# Changing the interface of a minibinder against Galdieria thioredoxin

The starting design is a helical minibinder of 81 residues that lays its second and third helices against thioredoxin from Galdieria, a small redox protein.

Target sequence: MAITLTTAEDFEKVVLSESLVVVEFFAEWCSPCQKMEKFLEDLMKDSKYTDKKILFYRINVDTLPGIAKMVGIGAIPTFVCYRDNRKLDESVGASKSSLKKMLKKHM

Starting binder sequence: NRFLREAKGLRRQLRRELRQAPTAELEYEYGKIIMVLNGLIHAAKKYLADPTDDTEEFFRNELDYFNESYREFAAVIAANQ

Predicted starting complex, target first:
């Protein structure tokens, strides 16, 4: 289960990691978000991914709208990956193939 | 592409209506449907750029979600008139 970040300070801390950090931007009203979260959680249990130390977090765009605006989130779900305080890539929408491609590219 | 032009046209119209929304509740409803429409426009662009089974399915799923969301949105707007 992904940890939901509830403050801007926590977001700023996690993106500093040397590990690949994936942040999902979601909302409670977003039914496709749930399917994509389950997919990602199952993927993180796969042996191909477990040794990669990928950290998964989520941000509710309704509770942290300032962070969503700063990042430029226009659609949900959107998955953004970071390392060393740098945005590396994003996967927009509920596309499993796009998300897997992004992870393979950066992990 | 005609679908993409029409979707972008609808997005412009919704953004105009959002600026004139009389309450924070309606602003939020407009924000939600615009966000769902952004997802549809993105999926349409992906399919047009790379027409595969995966991008077609992504587009079809986003279209279904938008149509459902728009029906709900329209009902909320009508109830507030």
């Amino acid at each position: 289960m992904a940890i939901t970040l509830t403050t801007a300070e926590d977001f700023e801390k996690v993106v500093l990691s040397e590990s690949l950090v994936v942040v999902e931007f979601f909302a409670e009203w977003c039914s496709p978000c749930q399917k994509m979260e389950k997919f990602l959680e199952d993927l993180m249990k796969d042996s191909k991914y477990t040794d990669k130390k990928i950290l998964f977090y989520r941000i509710n765009v309704d509770t942290l709208p300032g962070i969503a605006k700063m990042v430029g989130i226009g659609a949900i779900p959107t998955f953004v990956c970071y390392r060393d305080n740098r945005k590396l890539d994003e996967s927009v929408g509920a596309s499993k193939s796009s998300l897997k491609k992004m992870l393979k590219k950066h992990m | 592409n005609r679908f993409l032009r029409e979707a972008k046209g609808l997005r412009r119209q919704l953004r105009r209506e959002l600026r004139q929304a009389p309450t924070a509740e309606l602003e939020y409803e407009y924000g939600k449907i615009i966000m769902v429409l952004n997802g549809l426009i993105h999926a349409a662009k992906k399919y047009l750029a790379d027409p595969t089974d995966d991008t077609e399915e992504f587009f079809r799923n986003e279209l279904d979600y938008f149509n459902e969301s728009y029906r709900e949105f329209a009902a909320v707007i009508a109830a507030n008139q």

All the structures and effects on binding described here are computed by a structure prediction model, and none has been measured in a laboratory.

Helix 2 of the binder lies mainly along target loops. Its Y28 hydrogen-bonds to target W29 and D62, its K32 rests against W29, and its M35 touches W29, A75 and I76. Further along, binder N38 and H42 hydrogen-bond to the backbones of target G74 and V92, respectively. On helix 3, binder D54 meets target S97, binder F58 covers target G93, A94 and S95, and binder Y65 sits against target P32.

Each candidate is made from the best design so far, called the reference, and is compared with it.

## V to I at position 36

Changing V to I at position 36 is predicted to be advantageous. Binder V36, on helix 2, only grazes target W29, whereas I36 settles against it. Isoleucine keeps the branched, nonpolar character of valine and adds a carbon, which probably gives it the reach to meet the tryptophan ring. This candidate becomes the reference.

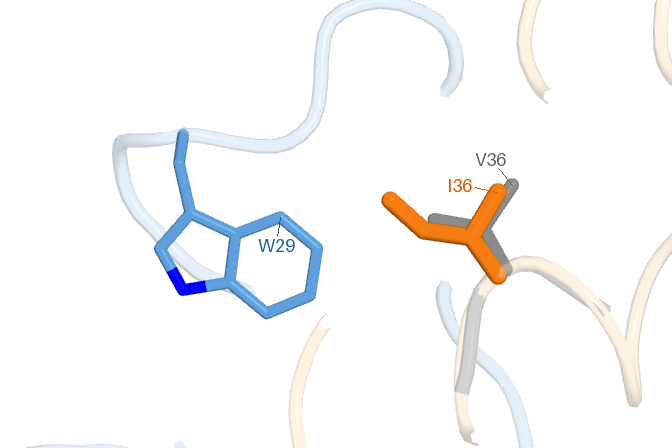
V to I at binder position 36 beside target W29, with the old side chain in gray, the new one in orange and the target residue in blue. Only one of the repeated predictions is pictured each time, with dashes for its possible hydrogen bonds; the text follows the consensus of the predictions, so the two can differ.

## I to E at position 36

The candidate with I to E at position 36 scores far below the reference. The binder adopts a different pose, in which E36 forms a salt bridge with target R86 in place of the isoleucine's contact with target W29. A charged group seems a poor substitute for hydrocarbon beside that ring, and a new salt bridge need not mean a better interface. I36 stays.

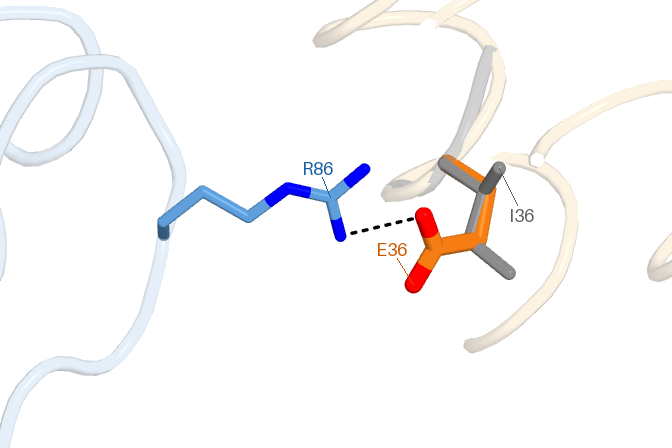
I to E at position 36 with target R86, the old binder superimposed on the new pose.

## K to L at position 32

With K to L at position 32, the modelled interface deteriorates sharply. Binder K32 lies against target W29, but the leucine variant cannot be placed reliably on the target. Lysine can lay a long, flexible chain along an aromatic ring and bring a positive charge near it. The shorter, branched leucine may be unable to reproduce that fit, so K32 is kept.

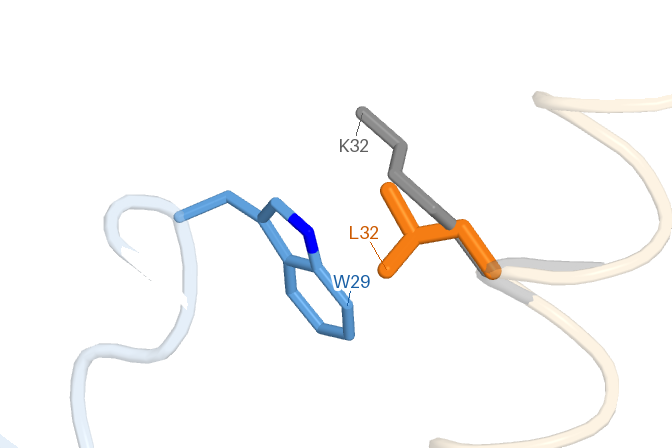
K to L at position 32 beside target W29, with the variant overlaid on the earlier pose.

## E to R at position 62

Changing E to R at position 62 is predicted to be severely damaging. Binder E62, on helix 3, only brushes target P32, yet arginine leaves the complex without a dependable arrangement. So light a contact does not explain so large a loss, although the reversed charge or added bulk could contribute. The change is dropped.

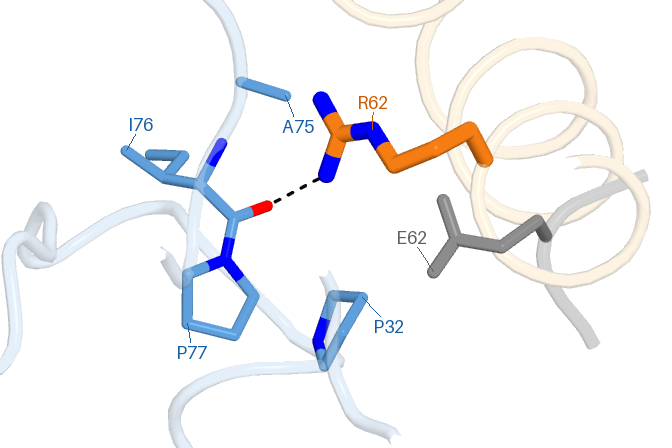
E to R at position 62 near target P32, A75, I76 and P77.

## K to L at position 32 and M to R at position 35

Combining K to L at position 32 with M to R at position 35 puts the candidate far below the reference. Both original residues touch target W29, and binder M35 also reaches target A75 and I76; the variant has no trustworthy placement. Arginine would bring a charge to a nonpolar patch, but L32 is already very damaging alone, so the effect of R35 is unknown. Neither change is kept.

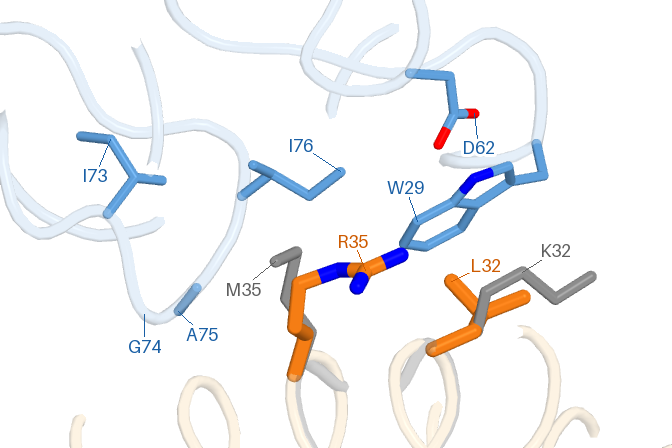
M to R at position 35 and K to L at position 32, overlaid on the earlier pose near target W29, D62 and I73 to I76.

## K to Y at position 32 and F to K at position 58

The pairing of K to Y at position 32 and F to K at position 58 is predicted to be highly damaging. In the reference, binder K32 meets target W29 and binder F58 covers target G93 to S95. With both helices altered, the model cannot settle on a binding mode. Either change could be responsible, and the reference stands.

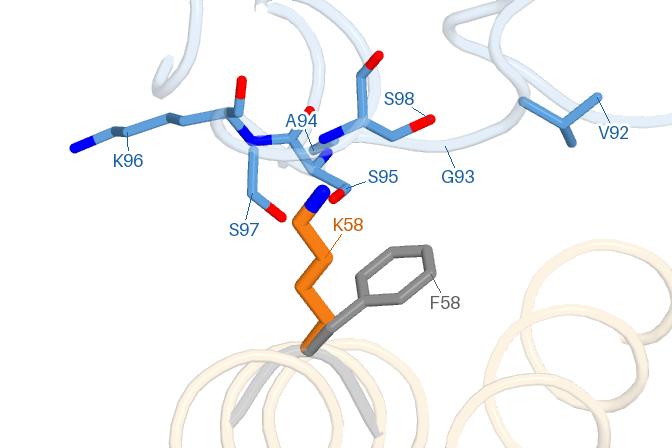
F to K at position 58, overlaid on the earlier pose beside target V92 to S98.

## K to E at position 32

The modelled interface deteriorates greatly with K to E at position 32. The lysine's contact with target W29 gives way to an uncertain placement of the whole binder. Glutamate is shorter and negatively charged, and both features plausibly suit the electron-rich tryptophan ring less well. K32 remains.

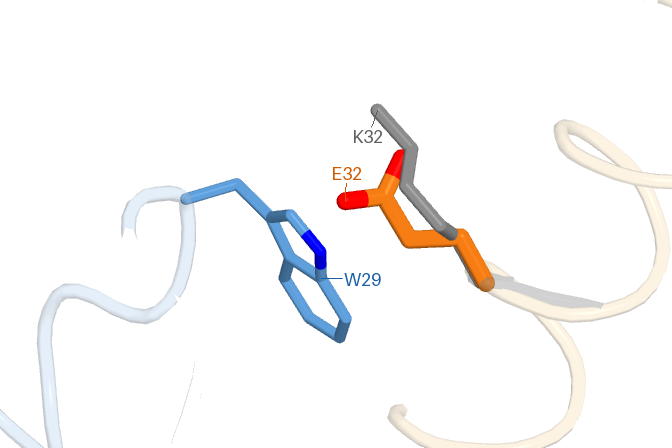
K to E at position 32 next to target W29, shown on the earlier pose.

## Y to H at position 65

With Y to H at position 65, the candidate scores far below the reference. Binder Y65 rests on target P32, while the histidine variant has no well-defined docking. Proline rings often stack well on aromatic faces, and the smaller, more polar ring of histidine may offer too little nonpolar surface. Histidine is not carried forward.

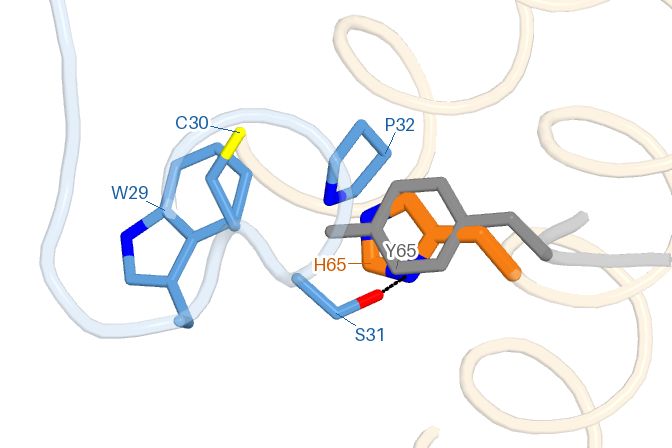
Y to H at position 65 with target W29, C30, S31 and P32.

## Y to M at position 65

Changing Y to M at position 65 is predicted to be very damaging. The ring that met target P32 is gone, and the binder's position becomes uncertain. Methionine is nonpolar but flexible, so this result and the histidine result together suggest a need for a broad, flat, nonpolar face. The reference is unchanged.

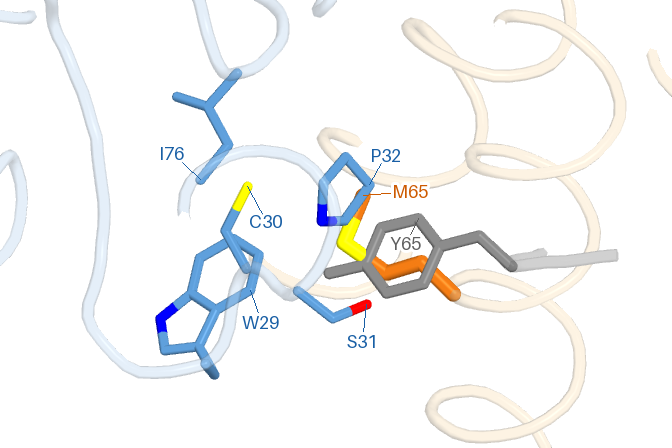
Y to M at position 65 with target W29 to P32 and I76.

## K to R at position 46 and D to S at position 54

When K to R at position 46 accompanies D to S at position 54, the modelled interface deteriorates severely. In the reference, binder K46 and D54 make only glancing contact with target S98 and S97, respectively. The variant nevertheless lacks a reliable pose. These contacts do not account for the result, which cannot be assigned to either change, and the pair is discarded.

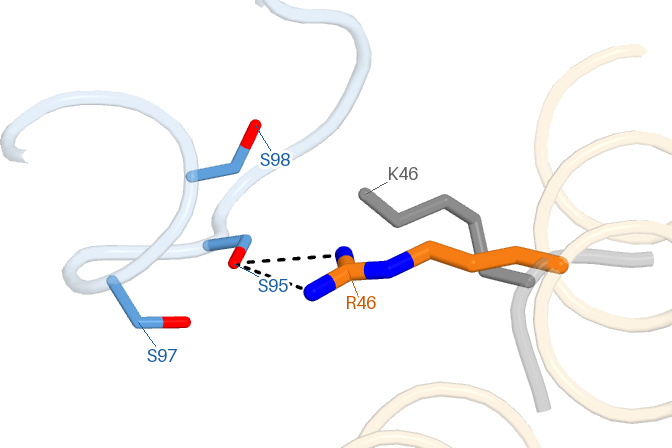
K to R at position 46 near target S95, S97 and S98.

## K to L at position 32 and E to N at position 62

The candidate carrying K to L at position 32 and E to N at position 62 scores far below the reference. The old side chains lie against target W29 and skim target P32, respectively, and the new ones cannot be located with confidence. Since L32 alone has a similar result, this shows only that the neutral N62 does not rescue it. Both changes are set aside.

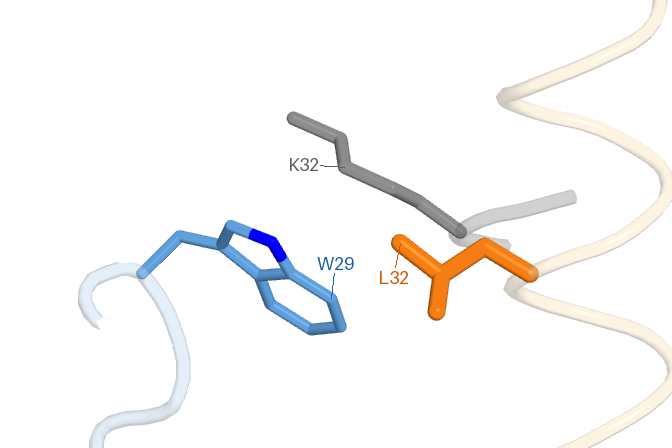
K to L at position 32 beside target W29.

## K to Y at position 32

On its own, K to Y at position 32 is predicted to be strongly damaging. Tyrosine could in principle stack on target W29, where the lysine lies, but no convincing complex emerges. A rigid ring may fit this space less well than a slender, positively charged chain. The reference keeps its lysine.

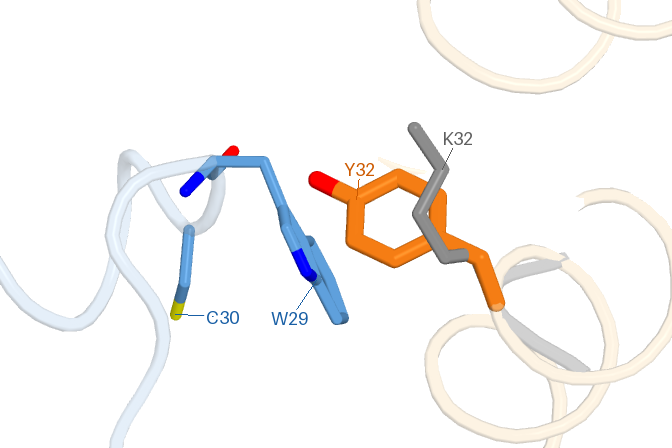
K to Y at position 32 with target W29 and C30, overlaid on the earlier pose.

## Y to F at position 65

The modelled interface improves with Y to F at position 65. Where binder Y65 rests on target P32, F65 lies against target W29, C30, S31 and P32. Phenylalanine retains the six-membered ring that histidine and methionine lack, and losing the hydroxyl probably lets that ring nestle in without burying a polar group. The new reference carries I36 and F65.

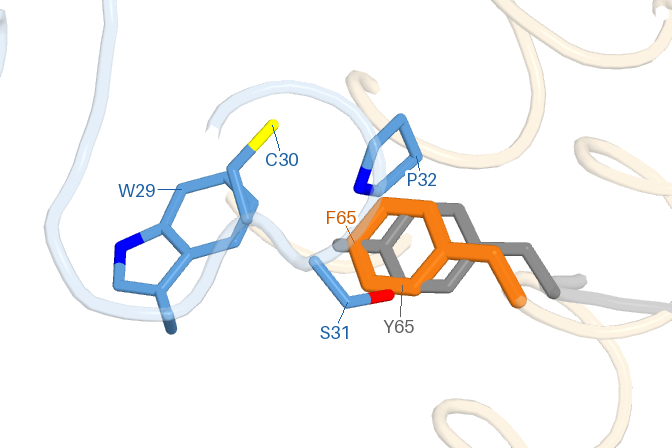
Y to F at position 65 with target W29, C30, S31 and P32.

## K to I at position 32 and F to W at position 58

Together, K to I at position 32 and F to W at position 58 score far below the reference. Binder I32 still touches target W29, and binder W58 still covers target G93 to S95, so the contacts offer no explanation. The other replacements of K32 make isoleucine a suspect, but the bulkier tryptophan cannot be excluded. Neither is adopted.

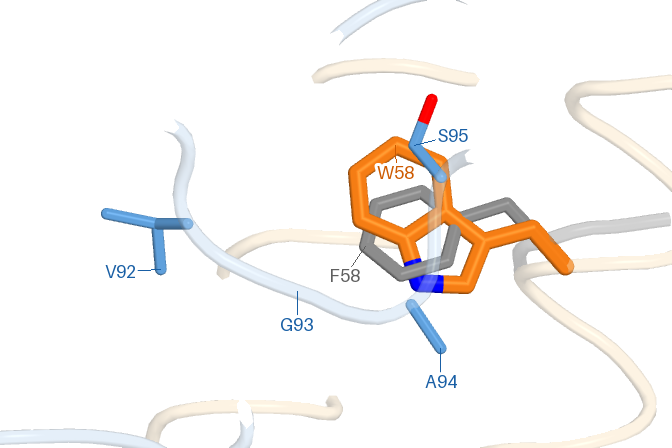
F to W at position 58 beside target V92, G93, A94 and S95.

## K to R at position 46 and F to E at position 58

The combination of K to R at position 46 and F to E at position 58 is predicted to be advantageous. Binder K46 has no persistent partner in the reference, whereas R46 hydrogen-bonds to the backbone of target V92 and leans on target S95. Binder E58 keeps the phenylalanine's contacts with target A94 and S95 but gives up G93. Elsewhere, binder N61 gains contact with target K35 and binder E62 with target P32, while binder H42 loses its hydrogen bond to target V92.

Arginine's long reach and hydrogen-bond donors may let it take over that backbone bond, and glutamate may suit a fairly polar loop. Neither change is tested alone, so the credit belongs to the pair, and both enter the reference.

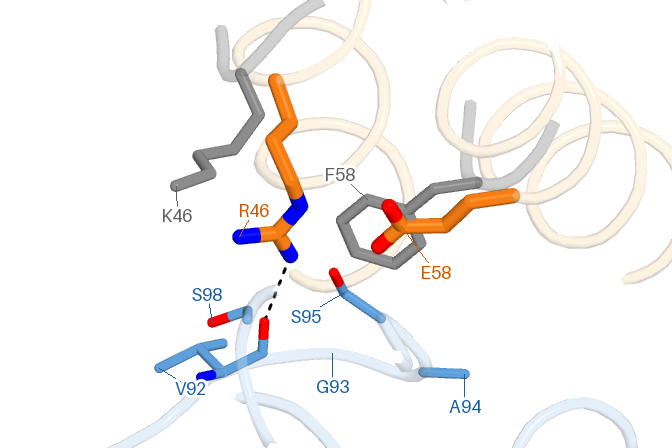
F to E at position 58 and K to R at position 46 with target V92 to S95 and S98.

## F to Y at position 65

With F to Y at position 65, the candidate scores below the reference. Binder Y65 hydrogen-bonds to the backbone of target W29 and still meets S31 and P32, but no longer sits snugly against W29 and C30. Binder M35 gains contact with target W29, while binder R46, N61 and E62 lose their packing against target S95, K35 and P32, respectively. The added hydrogen bond apparently does not repay the lost packing, so F65 stays.

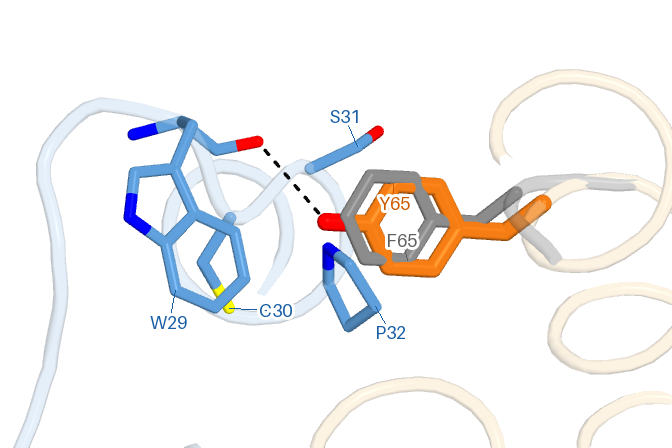
F to Y at position 65 with target W29, C30, S31 and P32.

## Y to F at position 28 and E to A at position 58

Making Y to F at position 28 together with E to A at position 58 causes the modelled interface to deteriorate greatly. Binder F28 still touches target D62 but, lacking the hydroxyl, loses the hydrogen bonds to target W29 and D62. Binder A58 makes no lasting contact where glutamate met target A94 and S95. Binder M35 gains contact with target W29, and binder R46 trades packing on target S95 for a hydrogen bond to it.

The lost tyrosine bonds are a plausible cause, though their share cannot be separated from that of the shortened residue 58. Both changes are rejected.

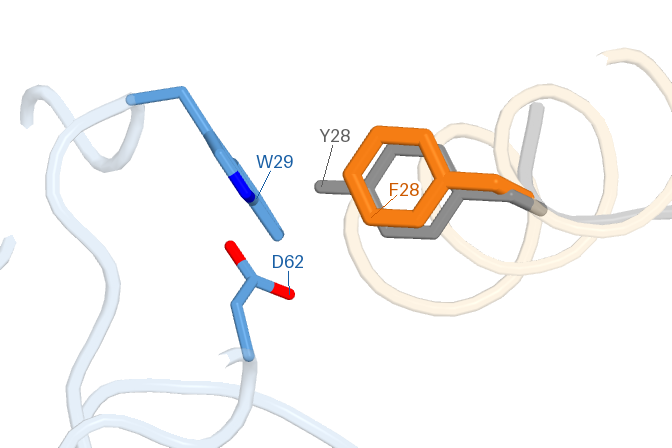
Y to F at position 28 with target W29 and D62.

## K to E at position 32 in the current reference

In this background, K to E at position 32 is predicted to be severely damaging. The binder shifts to another pose, with E32 against target M70 instead of W29. The changes adopted since the earlier glutamate candidate evidently do not make the lysine dispensable, and it is retained.

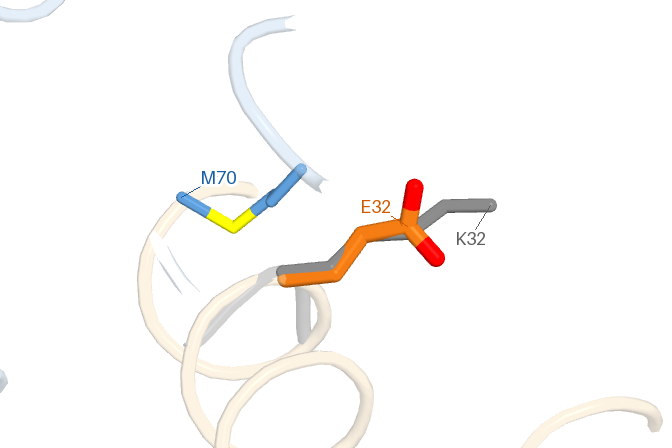
K to E at position 32 with target M70, the old binder superimposed on the new pose.

## I to V at position 36 and E to G at position 58

The candidate with I to V at position 36 and E to G at position 58 scores below the reference. Binder V36 maintains contact with target W29 here, but G58 lets go of target A94 and S95. Binder R46 also loses its hold on target V92 and S95, and binder N61 parts from target K35. Glycine has no side chain and tends to loosen helices, which could explain these losses, although valine may contribute. Neither change is kept.

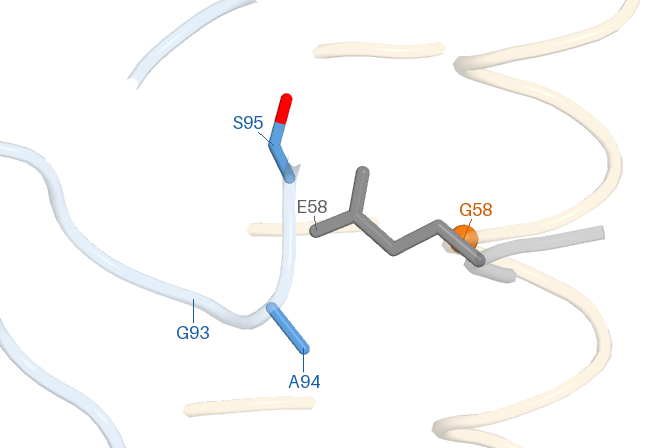
E to G at position 58 beside target G93, A94 and S95.

## The final design

The best design carries V to I at position 36, K to R at position 46, F to E at position 58 and Y to F at position 65. It scores far above the starting design, and its interface is predicted with confidence.

Final binder sequence: NRFLREAKGLRRQLRRELRQAPTAELEYEYGKIIMILNGLIHAAKRYLADPTDDTEEEFRNELDFFNESYREFAAVIAANQ

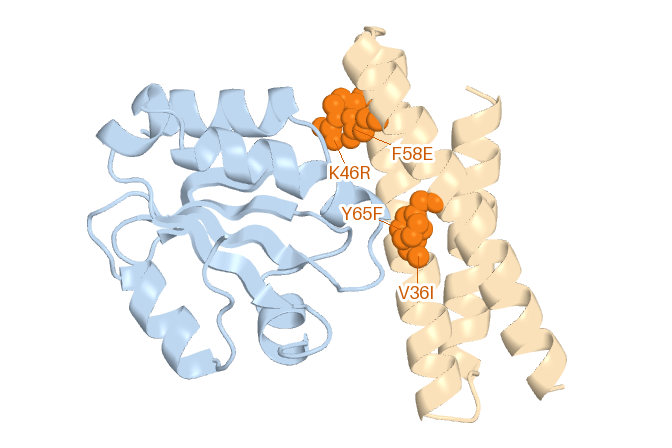
The whole final complex, with the target in pale blue, the binder in pale orange and the side chains that differ from the start as orange spheres.

## What this target wants from a binder

The predictions favor a binder that closely surrounds target W29 to P32. This calls for lysine at binder position 32, isoleucine at 36 and phenylalanine at 65, with tyrosine at 28 supplying hydrogen bonds to target W29 and D62. Binder M35 provides nonpolar contact with target A75 and I76, and binder N38 bonds to the backbone of target G74, although neither is varied alone.

Along target V92 to S95, the predictions favor binder R46 and E58 as a pair, with binder H42 resting on V92. Binder N61 and E62 add contacts with target K35 and P32.

The changes to avoid, by these predictions, are leucine, glutamate or tyrosine at binder position 32, glutamate at 36, arginine at 62, and histidine or methionine at 65, where tyrosine carries a smaller cost. Removing the hydroxyl of binder Y28 or shrinking residue 58 to alanine or glycine also looks unfavorable, though that evidence comes only from paired changes.